A binder for Protein MIX23 from Triatominae has to cover a largely helical surface where hydrophobic side chains lie among lysines, aspartates and glutamates. The chemical problem is to bury the nonpolar patches while leaving the neighboring charges access to water or a polar partner.

The target sequence, possibly one domain of the protein, is: MECGDFLEFQDILKKMRDVDDKIVYALNASVPSPSFRSEINPTQTCEELYNKLQENHDDREKSIRNCIFNTADKIRGLKEKRASGDVDLSVAKLLNQEQTKLRLLKSELNVEEVVRNRSLKLYYERCRGFYKPKNWNLK

The starting design, a 79-residue minibinder, is: SRILRRLRRELLEIREELRRDIRRKKRRKRRLERDRRLSRSTRRRKVSGTKFIIHGLRQMLRQVNGLIELVEKVLRGAQ

The predicted pose of the binder on its target:
Amino acid sequence: MECGDFLEFQDILKKMRDVDDKIVYALNASVPSPSFRSEINPTQTCEELYNKLQENHDDREKSIRNCIFNTADKIRGLKEKRASGDVDLSVAKLLNQEQTKLRLLKSELNVEEVVRNRSLKLYYERCRGFYKPKNWNLK
Amino acid sequence: SRILRRLRRELLEIREELRRDIRRKKRRKRRLERDRRLSRSTRRRKVSGTKFIIHGLRQMLRQVNGLIELVEKVLRGAQ
């Protein structure tokens, strides 16, 4: 799949991350304290929230990695054109643009890891008494 | 609760914005598919890039729908 326009993709990523913030806000407003039990099932709610947070992060990471792969492949093709003696200025400009795009995409992976860790810390603060996933890791 | 109902309203608005964005991108995809002024390879690249963006918007729509479902479940349980 050809990677689309970077600015449009980045905007989608930012909006998706904002949705995750809304999930965390909803949890903070909704999950009752451990000292008072409600008719809401807090264990099930925390389990569903954890699964949604992880699914959302995994989906974004996969999309970013797919875009990185396609961009790296395009860069390889442009370098091959240049190596065959193609001195066309448009090849040089496109190569620079795609190399910049690749660096920005790799930065988006770093942002995604930061977002994941922040979400897990907030999740843990509210949900640790109700649901503890088996592969739980805090950094 | 007032906070949860406001959040639900905001999520519903985001959902409608996403639906509109998807429709716009689908229309753009159709225009590109019919644009014979573009070379075959250029047309295929542009259609593929638009499909990638539509896929991303659909993923976001799925996330928003899941969040709405969770919020509505919590609102029912709080009554």

All structures and binding outcomes here are predictions, with no affinity measurements behind them. The binder meets the target through two helices, with helix 2 supplying most of the interface. Mutations are always in the binder, and each trial is made from and compared with the best design so far, called the reference, which is initially the starting design.

Trial 1 introduces G49Y in helix 2, and the modelled interaction gets far weaker. The glycine only grazes target E2 and G4, while the tyrosine variant cannot be placed reliably on the target. There may be too little room for a ring so close to the target's N-terminal loop.

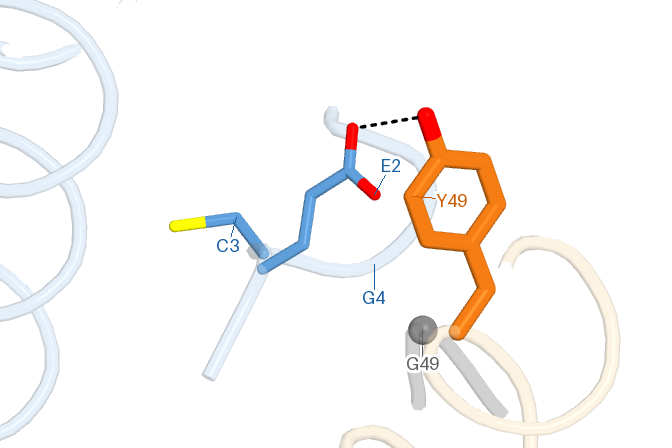
G49Y beside target E2, C3 and G4, with the old side chain in gray, the new one in orange and target residues in blue, as in all close-ups. Each close-up shows one of several predicted models, with close polar atoms joined by dashes; the text counts only contacts that most of the models share.

In trial 2, F52V in helix 2 is computed to be strongly unfavorable. The phenylalanine lies against target M1, C3, F9 and C67, a nonpolar cluster rich in sulfur, of which valine reaches only C3. Binder S48 also loses its hydrogen bond to the backbone of target E2, and binder I53 loses target F9, suggesting that the ring supports the surrounding interface.

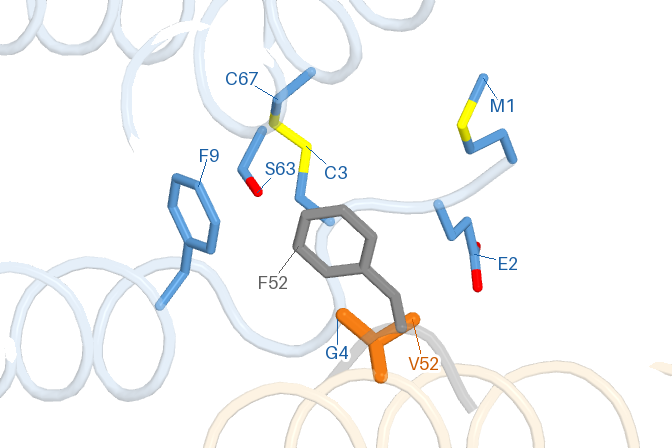
F52V with target M1, C3, F9 and C67.

Trial 3 combines L4F in helix 1 with L57K and Q59Y in helix 2, and the design is much less likely to bind, by the model. In the reference, these positions respectively touch target S30, pack against target I12 and hydrogen-bond to target S63. The variant has no dependable binding geometry. A lysine charge beside isoleucine is a plausible cost, but the mutations cannot be judged separately.

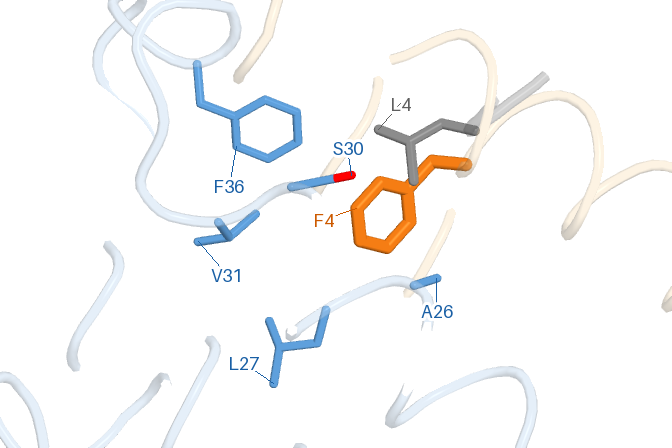
L4F near target A26, L27, S30, V31 and F36.

With F52L in trial 4, the modelled interaction weakens sharply. Leucine contacts target M1, E2 and C3 but not F9 or C67, and binder I53 again separates from target F9. Hydrophobicity alone seems insufficient without the reach and flat face of the ring.

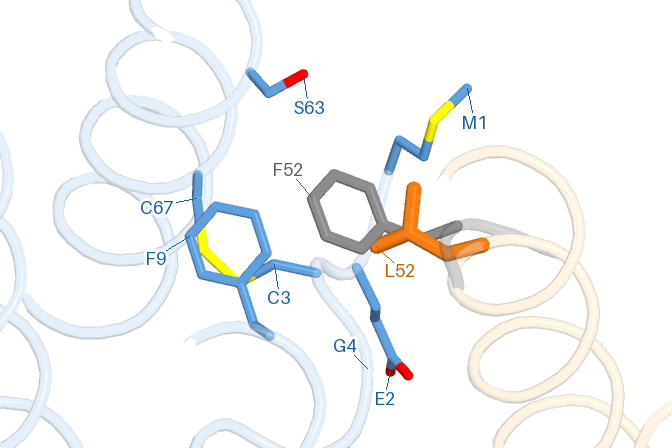
F52L with target M1, E2, C3, F9 and C67.

Trial 5 makes E10R in helix 1, which is computed to be unfavorable. The glutamate forms a salt bridge with target K22, whereas arginine finds no lasting partner. New contacts of binder I3 with target A26 and binder F52 with target G4 apparently do not compensate for replacing an attractive charge with a repulsive one.

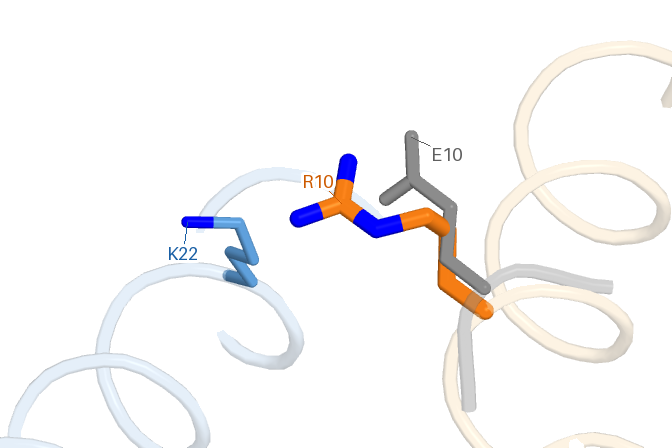
E10R beside target K22.

E17F, the helix 1 mutation of trial 6, leaves the design less likely to bind, by the model. Both side chains make only marginal contact with target K15, so the contacts do not explain the result. Losing a negative charge near that lysine may contribute.

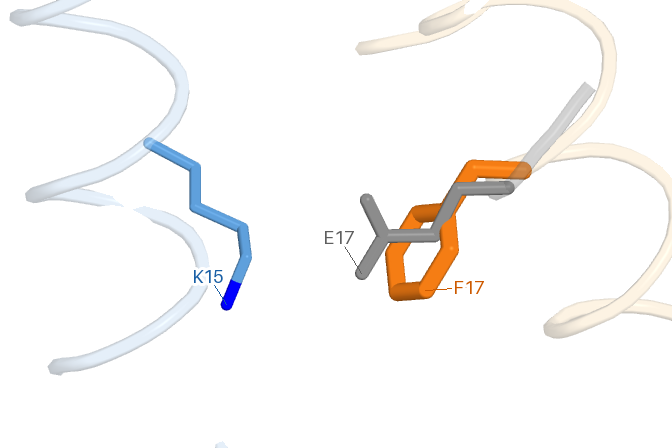
E17F near target K15.

Trial 7 places L11W in helix 1, and the modelled interaction becomes much weaker. Leucine scarcely reaches target K22, while tryptophan packs against it. The added contact does not account for the loss, though the bulky indole might disturb how the helices sit.

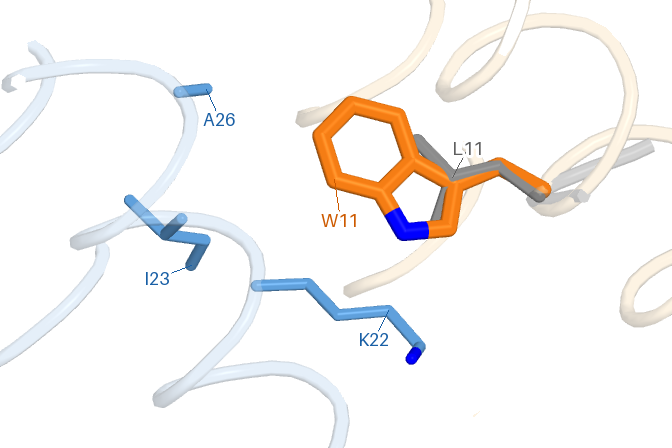
L11W with target K22, I23 and A26.

Trial 8 brings together I53M, M60F and L70F in helix 2, a combination computed to be favorable. Binder M53 keeps target E8 and F9 and exchanges I12 for G4. Binder F60 adds target V19 to the K15 and M16 contacts of the methionine. Binder F70 spreads across target T45, E48, L49 and K52, where leucine met only K52. The rings plausibly cover more nonpolar surface, including the carbon chains of charged residues, although no single mutation can be credited. This design becomes the reference.

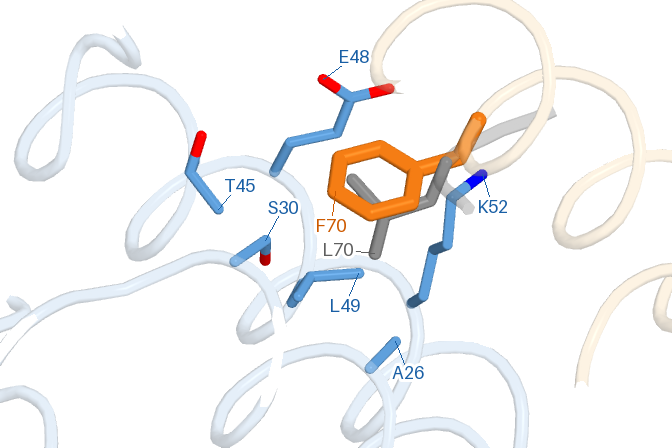
L70F with target T45, E48, L49 and K52.

In trial 9, L7Y and E17L in helix 1 accompany V64F in helix 2, and the modelled interaction is far weaker. In the reference, binder L7 rests on target K22, Y25 and A26, binder E17 now forms a salt bridge with target K15, and binder V64 skims target V19. The variant's placement is too uncertain to assign contacts. Crowding by either ring or loss of the charge pair could be responsible.

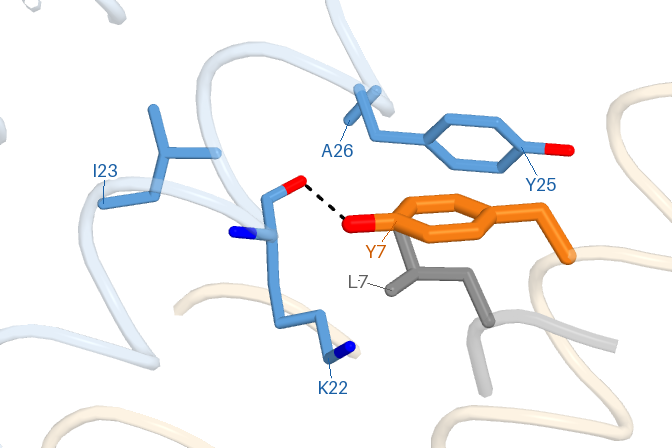
L7Y with target K22, I23, Y25 and A26.

Trial 10 tests Q59K in helix 2, with essentially no change in predicted binding. Glutamine lies against target D59 and hydrogen-bonds to target S63. Lysine only brushes them, forming no salt bridge despite its complementary charge. The reference keeps glutamine.

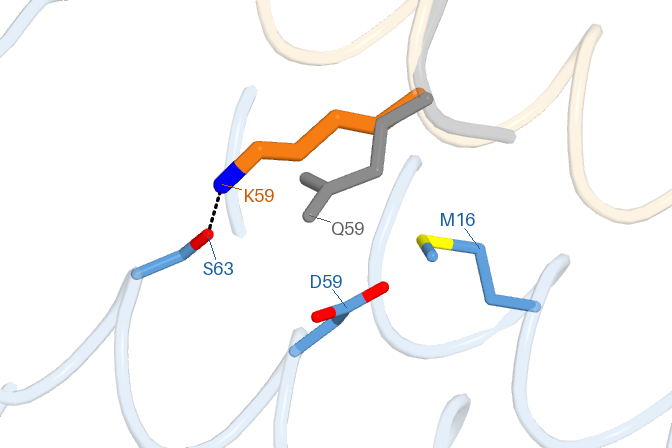
Q59K near target M16, D59 and S63.

Trial 11 applies F52L to the current reference, where it is computed to be highly unfavorable. Leucine stays along target M1 through G4, giving up F9 and C67. Binder R45 and S48 lose their contacts with target E2, and binder M53 loses target F9, although binder L4 gains target S30. The mutations of trial 8 evidently do not relieve the need for the ring.

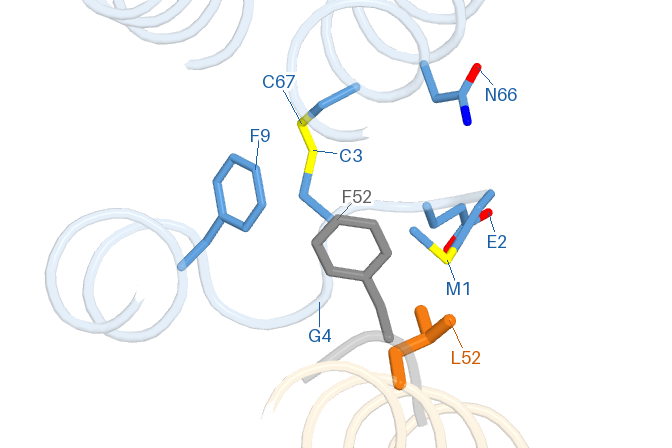
F52L with target M1, E2, C3, G4, F9 and C67.

Trial 12 joins I3L in helix 1 to Q63R and F70I in helix 2, and binding becomes less likely, by the model. Binder position 3 remains on target Y25. Binder R63 trades glutamine's hydrogen bonds with target N56 and D59 for salt bridges with target E55 and D59. Binder I70 retains target E48, L49 and K52 but loses T45, while binder M53 gains target I12. Reduced packing at position 70 or the lost hydrogen bonds may outweigh these gains, but neither is isolated.

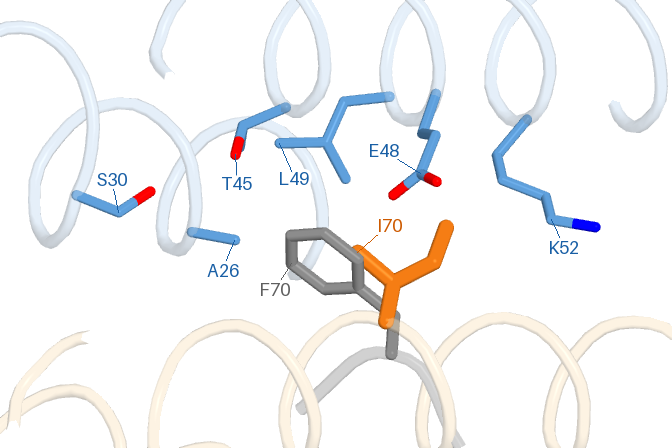
F70I with target T45, E48, L49 and K52.

For Q59R in trial 13, the modelled interaction stays about the same. Arginine preserves the hydrogen bond to target S63, but neither packs against target D59 nor forms a salt bridge with it. The mutation is not retained.

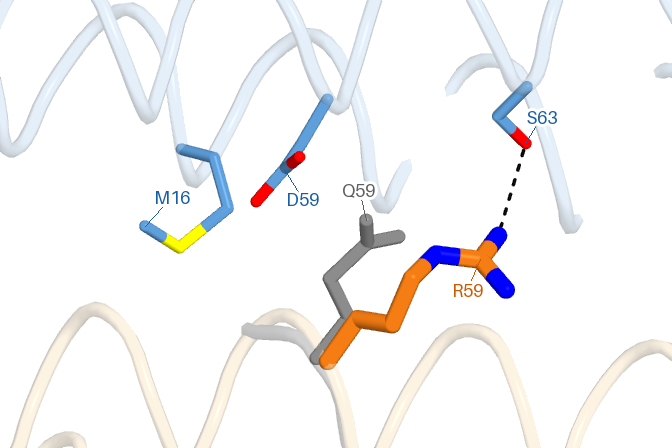
Q59R near target M16, D59 and S63.

Q59E, in trial 14, is computed to be roughly neutral. Glutamate loses the hydrogen bond to target S63 and puts a like charge near target D59, while binder L4 picks up target S30. Tolerance of either charge suggests that this position contributes little, and glutamine stays.

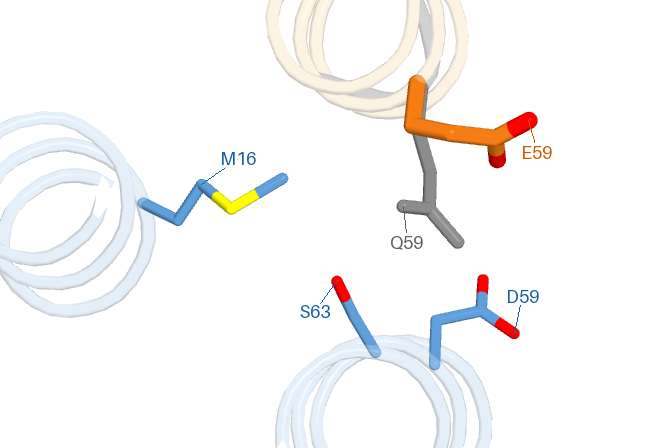
Q59E near target M16, D59 and S63.

Trial 15 introduces G56Q in helix 2, and the modelled interaction gets stronger. Glycine makes only slight contact with target I12. Glutamine packs against target F9 and I12 and hydrogen-bonds to target S63, apparently filling a gap with its carbon chain while finding a partner for its amide. It may also steady the helix, which glycine does poorly. G56Q enters the reference.

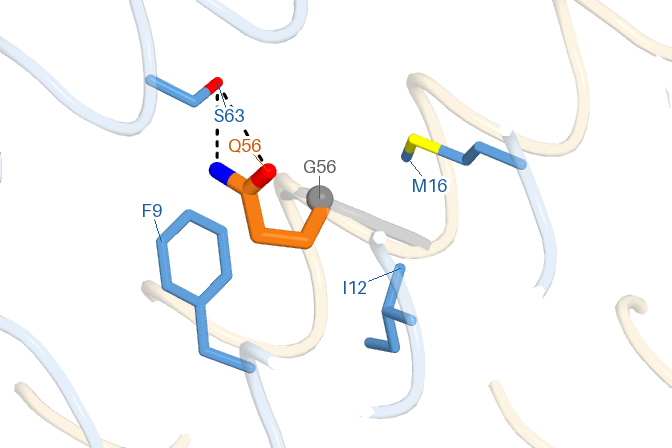
G56Q with target F9, I12, M16 and S63.

After I3Y in trial 16, the design is about as likely to bind as before, by the model. In this reference, the helix 1 isoleucine contacts target A26 and A29, while tyrosine meets only A29. The larger side chain buys no additional packing and is not kept.

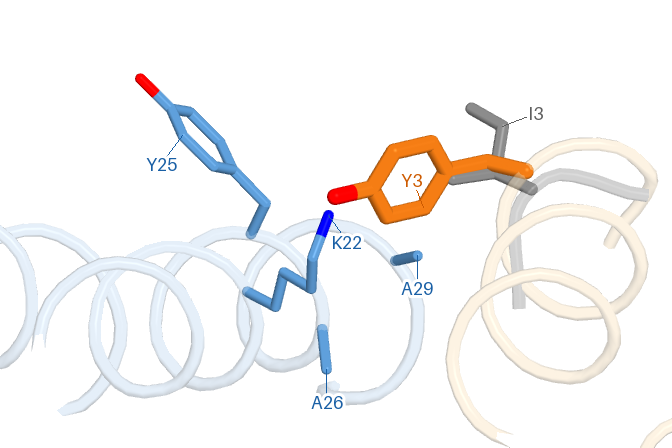
I3Y with target K22, Y25, A26 and A29.

Trial 17 makes F52T, and the modelled interaction gets weaker. Threonine hydrogen-bonds to the backbone of target E2 but gives up the packing on target M1, C3, F9 and C67, which the polar contact seemingly cannot replace. The loss is milder than with valine or leucine, but the reference has also changed, so threonine is not necessarily the better substitute.

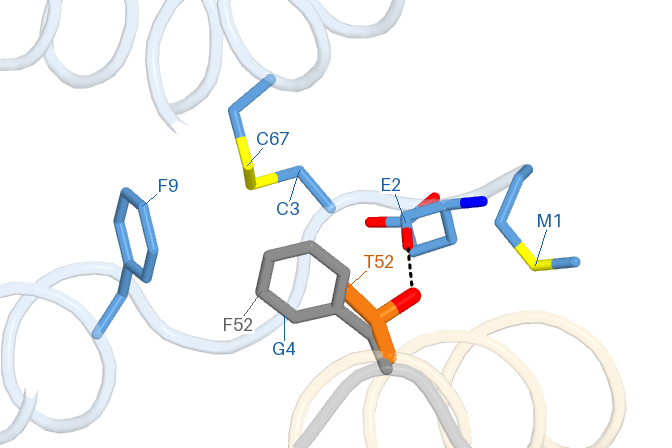
F52T with target M1, E2, C3, F9 and C67.

In trial 18, L67W in helix 2 is computed to be favorable. Leucine contacts only target I23, whereas tryptophan also reaches target L49, K52 and L53 and hydrogen-bonds to D20. The indole appears well matched to a nonpolar recess with a carboxylate available for its NH. Binder E10, S48 and F70 also gain packing on target K22, E2 and I23, respectively. This variant becomes the reference.

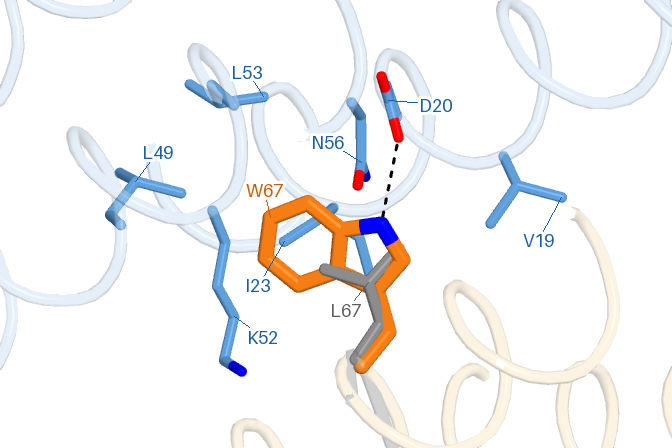
L67W with target D20, I23, L49, K52 and L53.

The best design overall carries I53M, G56Q, M60F, L67W and L70F, all in helix 2. It is predicted to bind far better than the starting design, and its interface is modelled with confidence.

Its sequence is: SRILRRLRRELLEIREELRRDIRRKKRRKRRLERDRRLSRSTRRRKVSGTKFMIHQLRQFLRQVNGWIEFVEKVLRGAQ

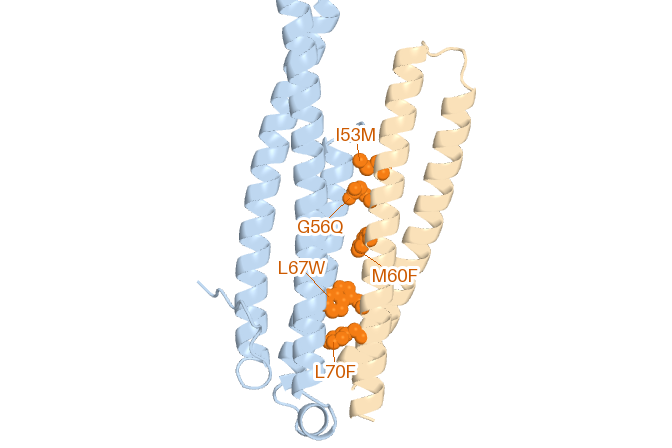
The final complex, with the target in pale blue, the binder in pale orange and side chains that differ from the start as orange spheres.

For this target, the predictions favor a helix with large side chains on the nonpolar patches and polar groups that have nearby partners. The best-supported choices are binder F52 against target M1, C3, F9 and C67, binder Q56 spanning target F9, I12 and S63, and binder W67 among target I23, L49 and L53 with its hydrogen bond to D20. Binder M53, F60 and F70 are favored as a set, covering the areas around target F9, M16 and L49, respectively. On helix 1, the predictions favor an acidic binder residue at position 10 to pair with target K22 and, less clearly, at 17 near target K15. Binder positions 3 and 59 tolerate the single substitutions tried.

The predictions argue against smaller side chains at binder position 52, a positive charge at 10, and large rings at 11, 17 or 49. Added bulk is favored where it reaches open nonpolar surface, and a new contact or salt bridge does not by itself ensure stronger predicted binding.